The binder covers a largely helical surface of a putative structural protein from Oliverunavirus, where exposed hydrophobic side chains lie among polar and charged ones.

Target sequence: MSKALEIEGLEYQKKKALEEIAFSERVAVLLRNPDFQKIIMQEYIIDAAANFVASSGDPLLTKEQREDALAMAQAPGHLKRWLQITQTKADNLRDRLPEIDEEIEHLRAETEEDGE

The binder is a nanobody, starting from: QVQLQESGGGLVQAGGSLRLSCAASGNTFSTNIMGWYRQAPGKEREFVAAITSGGRADYADSVKGRFTISRDNAKNTVYLQMNSLKPEDTAVYYCASLLGGYWGQGTQVTVSS

A model of the two together, with the target as the first chain:
């Protein structure tokens, strides 16, 4: 593979990483908002989920209704996990940016030494 | 469940300093975003500072340059160093686990003129 194609591939990889990082920063702005913390992180993810779990054990409901209540109780957990993933993924990408930059610099220096 | 316990609040003169601590229990501290919020009587709770798992910090404009958030993942603890305190900093300060949705009970900070 030519060094020019390798550099182009790394620059594309860096561009995608920066886009993911920027998205995660927008999510972090939401997470810092006090109303988001109260309404979503506490009232929905914790409190509402607990109420749905209680409904999933209600003997006056049908089996299907209890199973639906349990699914409703689990949905907040999936949102919480997705929010966590957006932040962890971005942290990992941030750690890799210097490595990508060093590789690009190395390949460019090799191209100059080879006289193009 | 995660439990958060704040400490370090108290009464201090304007211009003084305090260091708040928040000890977290549970197994997800090191991957979480930790934050400090405050609420003065009769006002809505407001954001003060947050720190990511990797140590990147962000601050409300009203506290930039005066407050520093830090974390010690080995101790599951987050700190808020508050310098150059003003009477308008008087509030109950809450620690929060932003990805967990958990809050501490709060610690009172009172800044007298």
């Amino acid at each position: 593979m030519s060094k020019a194609l390798e550099i182009e591939g790394l620059e594309y990889q860096k561009k995608k990483a920066l886009e993911e990082i920027a998205f995660s920063e927008r999510v972090a702005v939401l997470l810092r908002n006090p109303d988001f913390q109260k309404i979503i992180m506490q009232e929905y993810i914790i409190d509402a989920a607990a109420n749905f779990v209680a409904s999933s054990g209600d003997p006056l409901l049908t089996k299907e209704q209890r199973e639906d209540a349990l699914a409703m109780a689990q949905a907040p957990g999936h949102l919480k996990r997705w929010l966590q993933i957006t932040q962890t993924k971005a942290d990992n990408l941030r750690d890799r940016l210097p490595e990508i930059d060093e590789e690009i610099e190395h390949l460019r220096a090799e191209t100059e030494e080879d006289g193009e | 469940q995660v439990q958060l316990q704040e400490s370090g609040g108290g009464l201090v003169q304007a211009g003084g300093s305090l260091r708040l601590s928040c000890a977290a229990s549970g197994n997800t501290f090191s991957t979480n975003i930790m934050g400090w919020y405050r609420q003065a009587p009769g006002k809505e709770r407001e954001f003060v500072a947050a720190i990511t798992s990797g140590g990147r910090a962000d601050y409300a404009d009203s506290v930039k340059g005066r407050f520093t958030i830090s974390r010690d993942n080995a101790k599951n603890t987050v700190y808020l160093q508050m310098n150059s305190l003003k009477p308008e900093d008087t509030a109950v300060y809450y620690c929060a686990s932003l990805l967990g949705g958990y809050w501490g009970q709060g610690t009172q900070v009172t800044v007298s003129s």

Numbering runs sequentially along each chain, without an antibody scheme, and edited residues always belong to the binder. Every structure, and every gain, loss or tie, is estimated by computation rather than measured. Each round is compared with the incumbent, the best design so far.

## Round 1: Position 33

Ile33 in CDR1 rests against target Gln87. What happens when Ile33Ala shortens it?

Predicted binding is essentially unchanged, and the starting design stays. Alanine makes no lasting contact, so the packing on Gln87 appears to contribute little.

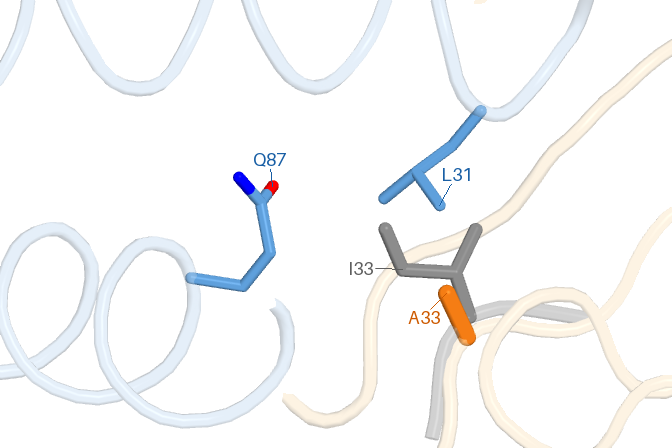
Ile33Ala near target Leu31 and Gln87, with the old side chain gray, the new one orange and target residues blue. Only one of the repeated predictions is pictured each time, with dashes for its possible hydrogen bonds; the description keeps to bonds found in a majority of the models.

## Round 2: Positions 56 and 101

Arg56 in CDR2 forms a salt bridge with target Asp91 but lies against the like-charged Arg94. Gly101 in CDR3 grazes target Gln37, Met41, Gln42 and Ile46. How do Arg56Ser and Gly101Leu fare?

Predicted binding is far weaker, and no reliable pose emerges. Lost reach at 56 or crowding at 101 could be responsible.

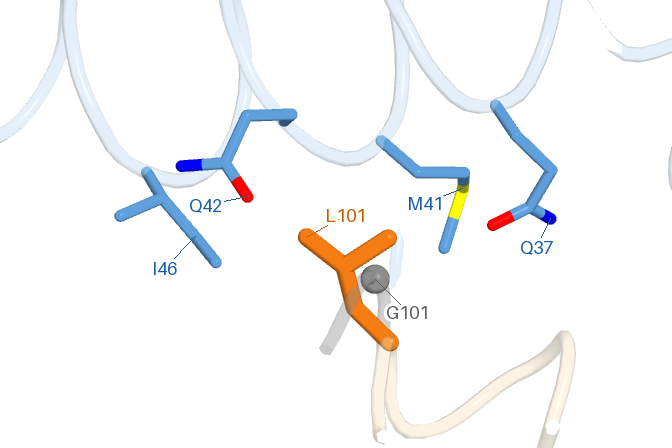
Gly101Leu beside target Gln37, Met41, Gln42 and Ile46.

## Round 3: Position 101

What does Gly101Ile do alone, at that lightly touching glycine?

It is expected to hurt. Isoleucine packs against target Met41, Ile45 and Ile46, but binder Tyr37, Tyr102 and Trp103 lose their packing on target Pro34, Ile46 and Gln37, respectively. The added bulk probably shifts the binder at the expense of existing contacts.

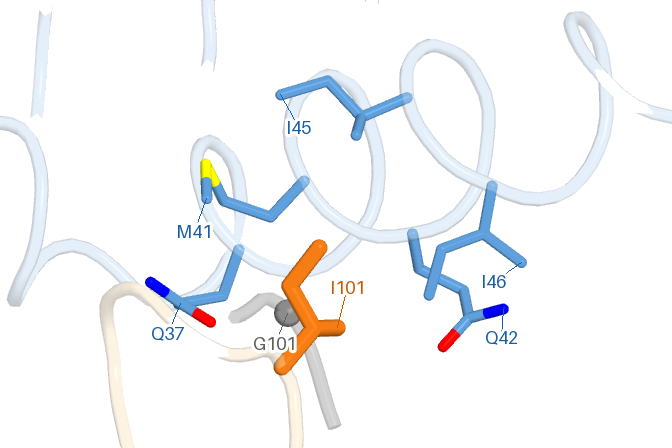
Gly101Ile with target Met41, Ile45 and Ile46.

## Round 4: Position 56

Arg56Tyr trades the salt bridge to target Asp91, and the contact with Arg94, for a neutral ring. Is the trade worthwhile?

Predicted affinity is higher, and this design becomes the incumbent. Tyrosine packs on Asp91 and Arg94 and hydrogen-bonds to the side chain and backbone of target Asp95. Binder Thr52 and the Gly54 backbone now bond to Asp91 in place of Ser53. A polar aromatic residue likely suits this patch of mixed charge because it offers packing and hydrogen bonds without repulsion.

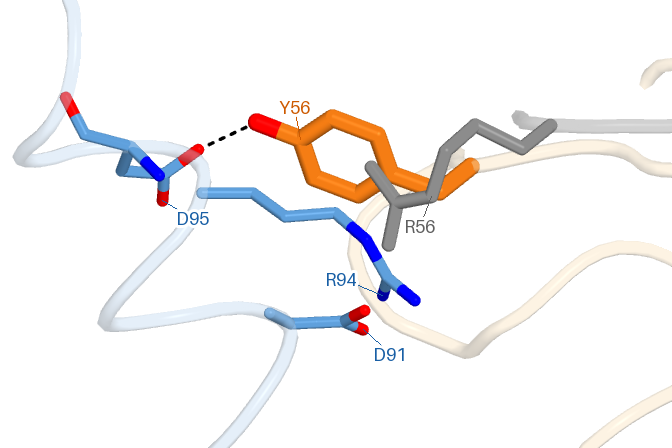
Arg56Tyr with target Asp91, Arg94 and Asp95.

## Round 5: Positions 28 and 32

Neither Thr28 nor Asn32 in CDR1 is in steady contact with the target. Do Thr28Ser and Asn32Asp matter?

The pair is predicted to improve binding, and both edits are carried forward. Neither new residue makes a steady contact either, so the contacts leave this gain unexplained.

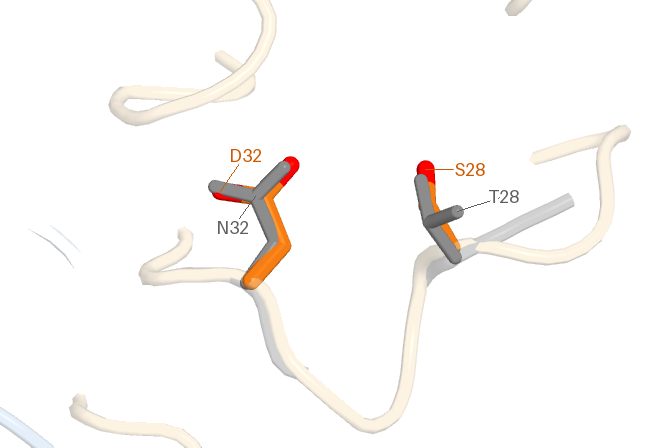
Asn32Asp and Thr28Ser, with no target residue close enough to draw.

## Round 6: Positions 56 and 99

Tyr56 engages target Asp91, Arg94 and Asp95, while Leu99 in CDR3 lies against target Leu31, Leu83 and Gln84. What follows from Tyr56Ser with Leu99Lys?

Predicted affinity is much lower, and the binder has no dependable placement. Serine lacks the ring's reach and lysine brings charge to a partly hydrophobic site, so either may be at fault.

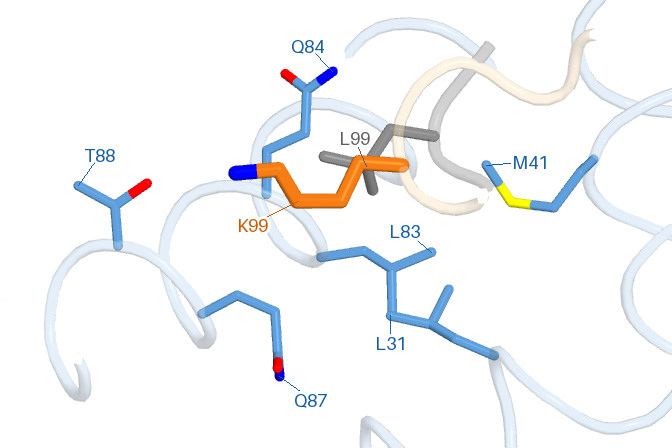
Leu99Lys near target Leu31, Leu83 and Gln84.

## Round 7: Position 56

Tyr56Arg restores the original residue where the ring packs on target Asp91 and Arg94 and bonds to Asp95. How does arginine do in this background?

Predicted binding is weaker. Arginine again sits against Arg94, now without a salt bridge. The Asp95 bonds disappear, as do those from binder Thr52 and Gly54 to Asp91, suggesting that tyrosine also supports its neighbours.

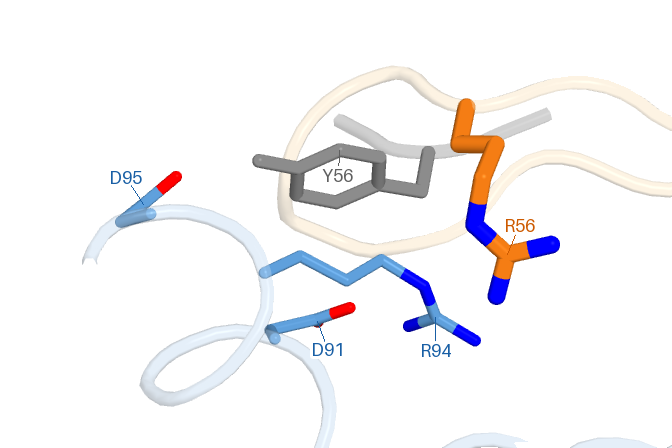
Tyr56Arg with target Asp91, Arg94 and Asp95.

## Round 8: Positions 52 and 98

Thr52 in CDR2 packs on and hydrogen-bonds to target Asp91. Leu98 in CDR3 touches target Arg32 and Gln37, bonding to the latter through its backbone. What do Thr52Ile and Leu98Asn bring?

They are expected to hurt considerably. Ile52 only brushes Asp91, and Tyr56 loses its packing. Asn98 keeps the backbone bond and lies against target Leu31 and Gln37. Losing a hydroxyl beside an acid and placing an amide beside a leucine are both plausible costs.

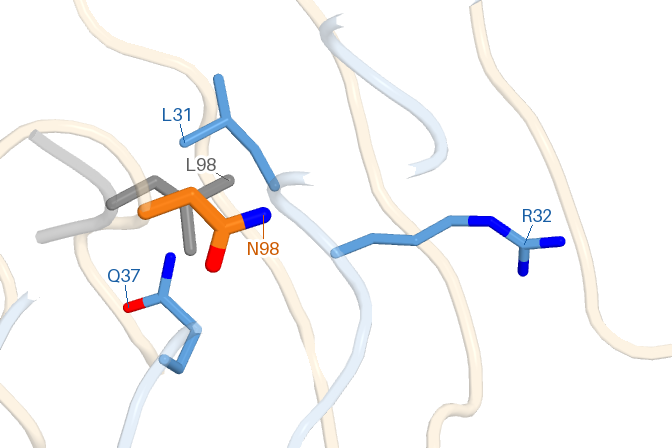
Leu98Asn with target Leu31, Arg32 and Gln37.

## Round 9: Positions 31, 52 and 100

Binder Thr31 hydrogen-bonds to target Gln84, Thr52 bonds to target Asp91, and Gly100 skims target Ile46 and Lys80. How do Thr31His, Thr52His and Gly100Tyr perform?

The combination is predicted to impair binding. Tyr100 packs on Lys80 and bonds to Gln84, but neither histidine keeps its predecessor's bonds, and Tyr56 lets go of target Asp95. The losses apparently outweigh the new contacts.

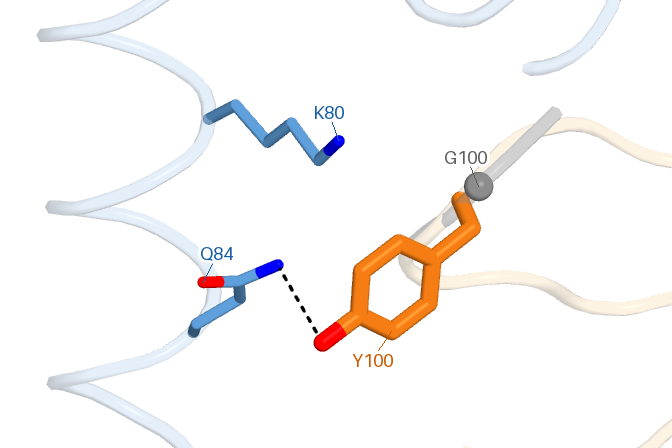
Gly100Tyr with target Lys80 and Gln84.

## Round 10: Positions 54, 98 and 102

Gly54 bonds to target Asp91 through its backbone, Leu98 contacts target Arg32 and Gln37, and Tyr102 leans on target Ile46. What is the effect of Gly54Gln, Leu98Ile and Tyr102Leu?

Predicted binding is stronger, and all three enter the incumbent. Gln54 packs on Asp91 and hydrogen-bonds to target Asn92 and Asp95. Ile98 packs on target Leu31 and retains the backbone bond to Gln37. Leu102 has no steady partner, and Leu99 now packs only on target Gln84. The wider polar network and the hydrophobic pairing could both help, but their shares cannot be separated.

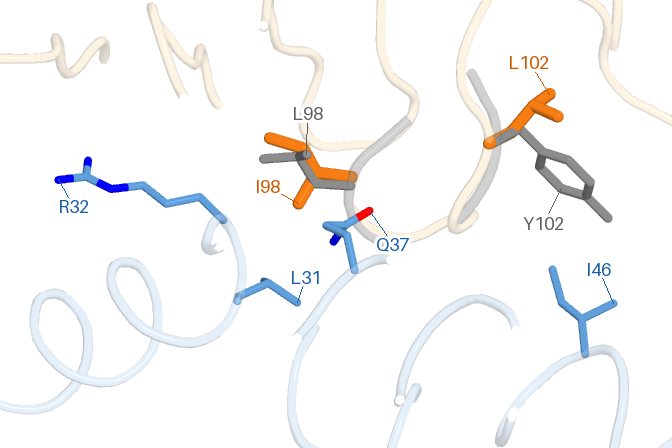
Leu98Ile and Tyr102Leu near target Leu31, Arg32, Gln37 and Ile46.

## Round 11: Positions 56, 98 and 99

Tyr56 spans target Asp91, Arg94 and Asp95, Ile98 meets target Leu31, and Leu99 meets target Gln84. Where do Tyr56Arg, Ile98Val and Leu99Ile lead?

Predicted affinity is far lower. Val98 still touches Leu31 and Ile99 gains partners, but Arg56 faces Arg94 again. Thr52 loses Asp91, and Gln54 its bond to target Asn92. Arginine probably explains part of the drop, as in round 7.

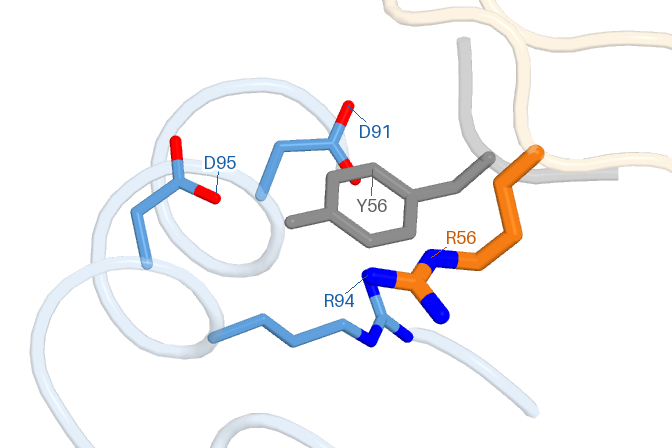
Tyr56Arg beside target Asp91, Arg94 and Asp95.

## Round 12: Positions 31, 98 and 99

The backbone of binder Thr31 bonds to target Gln84, while Ile98 and Leu99 pack on target Leu31 and Gln84. What comes of Thr31Asp, Ile98Gly and Leu99Val?

These edits are predicted to impair binding severely. The backbone bonds at 31 and 98 survive, and Val99 touches more of the target. However, Gly98 has no side chain for Leu31, and binder Gly101 loses a backbone bond to target Gln42. The emptied site at 98 is a likely contributor.

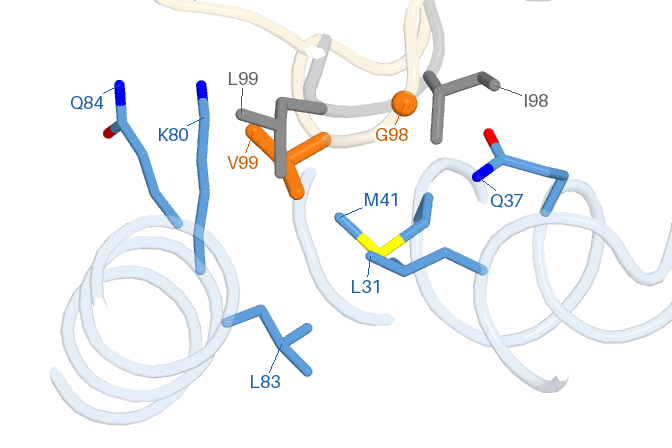
Leu99Val and Ile98Gly near target Leu31, Gln37 and Gln84.

## Round 13: Positions 52, 53 and 101

Thr52 bonds to target Asp91, Ser53 hardly reaches it, and the Gly101 backbone bonds to target Gln42. How does the binder respond to Thr52Ile, Ser53Thr and Gly101Lys?

Predicted binding is much weaker, with no trustworthy pose. The lost hydroxyl at 52 and the bulk at 101 are both suspects, echoing rounds 8 and 3.

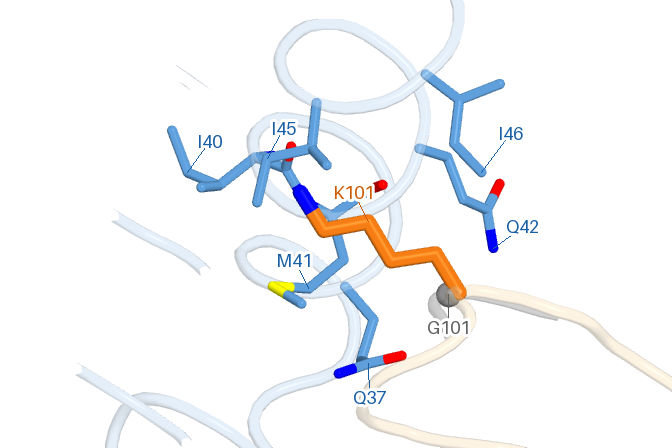
Gly101Lys, laid onto the earlier design's pose, near target Met41, Gln42 and Ile46.

## Round 14: Position 98

Ile98 packs on target Leu31 and makes a backbone bond to target Gln37. What does Ile98Ala do by itself?

This single edit is expected to hurt greatly. The bond to Gln37 remains, but the Leu31 packing and the bond from Gly101 to target Gln42 vanish. The isoleucine side chain probably both covers a hydrophobic spot and helps seat CDR3.

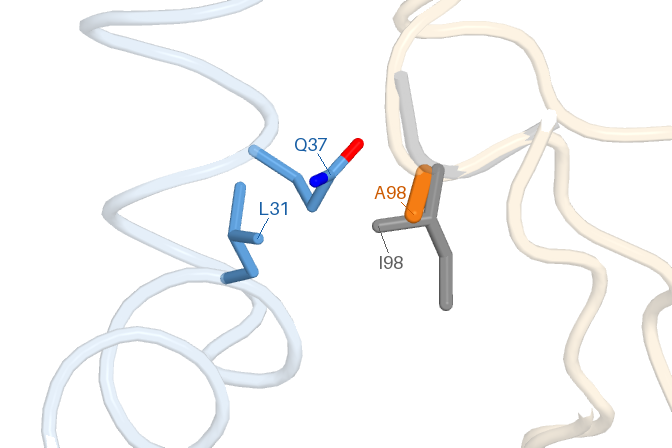
Ile98Ala with target Leu31 and Gln37.

## Round 15: Positions 33, 52 and 99

Ile33 touches target Gln87, Thr52 bonds to target Asp91, and Leu99 rests on target Gln84. What about Ile33Val, Thr52Val and Leu99Trp?

Predicted affinity falls sharply. Val33 loses contact, and Val52 packs on Asp91 without a hydrogen bond. Trp99 spreads across target Leu31, Met41 and the stretch from Lys80 to Gln87, while Ile98 loses Leu31 and Gly101 loses Gln42. The large ring may displace its neighbours, compounding the missing hydroxyl.

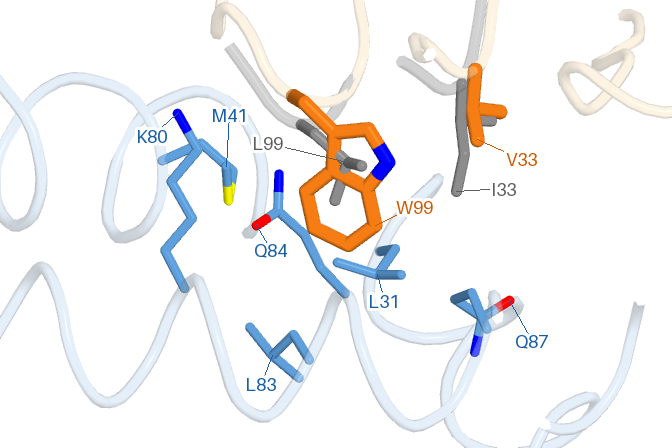
Leu99Trp and Ile33Val near target Leu31, Met41, Gln84 and Gln87.

## Round 16: Positions 58 and 99

Asp58 in CDR2 forms a salt bridge with target Arg32, and Leu99 packs on target Gln84. How do Asp58Gln and Leu99Tyr compare?

Predicted binding is weaker. Gln58 keeps only a neutral hydrogen bond to Arg32. Tyr99 stays on Gln84 and adds a backbone bond to target Lys80, but Gly101 loses Gln42. Either the missing charge pair or a shifted loop could account for it.

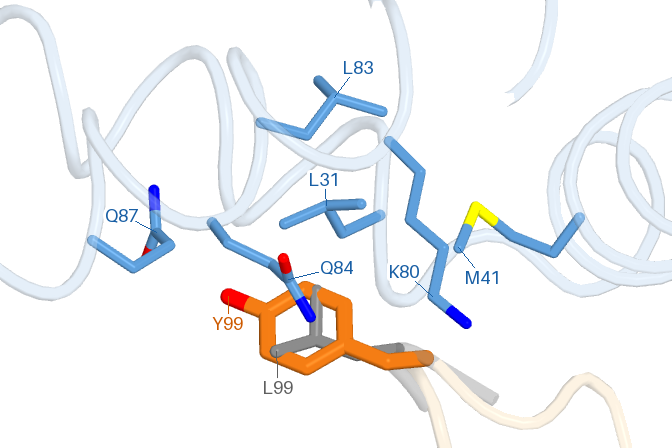
Leu99Tyr near target Lys80 and Gln84.

## Round 17: Positions 56 and 100

Tyr56 covers target Asp91, Arg94 and Asp95, and Gly100 grazes target Ile46 and Lys80. What happens with Tyr56Glu and Gly100Ser?

The pair is expected to hurt badly. Glu56 forms a salt bridge with Arg94 but approaches the like-charged target Glu25, and the tyrosine's bonds to Asp95 are gone. Thr52 loses Asp91, while Ser100 makes only glancing contact. This mixed patch seems to offer repulsion to either charge.

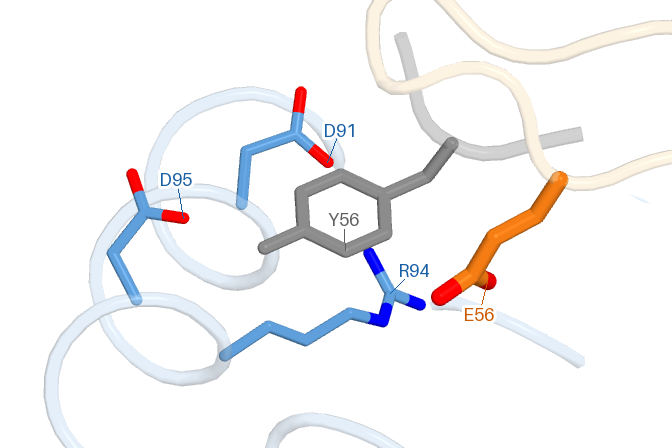
Tyr56Glu with target Asp91, Arg94 and Asp95.

## Round 18: Positions 31 and 98

Binder Thr31 makes a backbone bond to target Gln84, and Ile98 packs on target Leu31. What do Thr31Leu and Ile98Val change?

Predicted affinity is lower. The new leucine has no steady contact, while Val98 keeps both its packing and its backbone bond to target Gln37. The lost Gln84 bond or valine's smaller surface may be the cost.

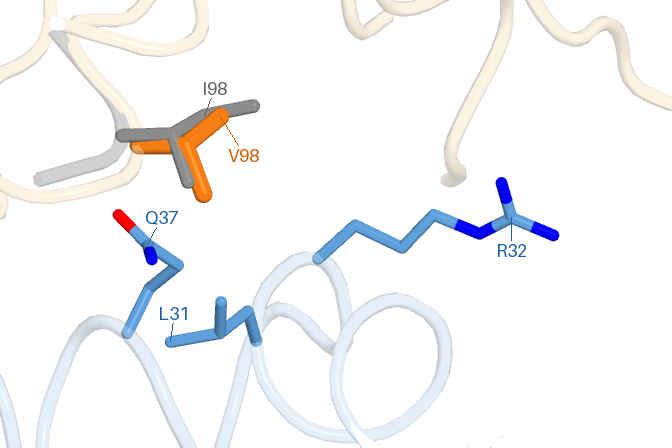
Ile98Val with target Leu31, Arg32 and Gln37.

## What the target wants

The best design comes from round 10 and carries Thr28Ser, Asn32Asp, Gly54Gln, Arg56Tyr, Leu98Ile and Tyr102Leu. Its modelled interface is confident, and its predicted binding is far stronger than at the start.

Final sequence: QVQLQESGGGLVQAGGSLRLSCAASGNSFSTDIMGWYRQAPGKEREFVAAITSQGYADYADSVKGRFTISRDNAKNTVYLQMNSLKPEDTAVYYCASILGGLWGQGTQVTVSS

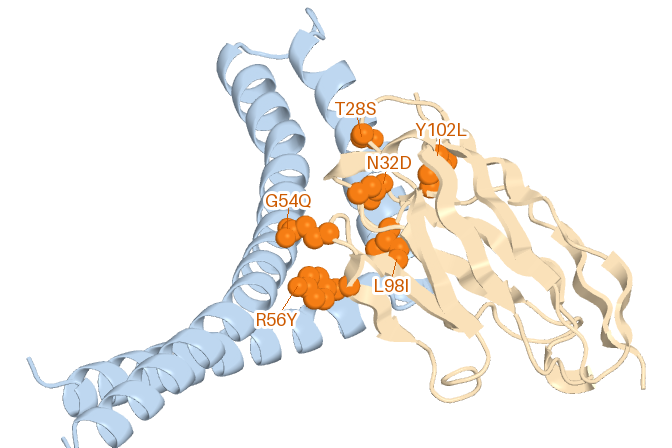
The whole final complex, with the target pale blue, the binder pale orange and side chains that differ from the start as orange spheres.

The predictions favor neutral hydrogen-bonding side chains against target Asp91, Asn92, Arg94 and Asp95: tyrosine at binder position 56, supported by Thr52 and Gln54. In CDR3, they favor a substantial aliphatic residue at 98 against target Leu31, and glycine at 101 beside target Gln42. Single edits back the choices at 56, 98 and 101, while the others rest on combinations.

Target Arg32 is held by binder Asp58 and framework Tyr37 and Phe47, with Trp103 on target Pro34 and Gln37. Binder Thr31 and Leu99 meet target Gln84, and position 33 tolerates alanine.

The predictions argue against charge at 56, a tiny residue at 98 and bulk at 101, and less directly against replacing Thr52 or Leu99. They do not favor extra contacts that come at the cost of those already in place.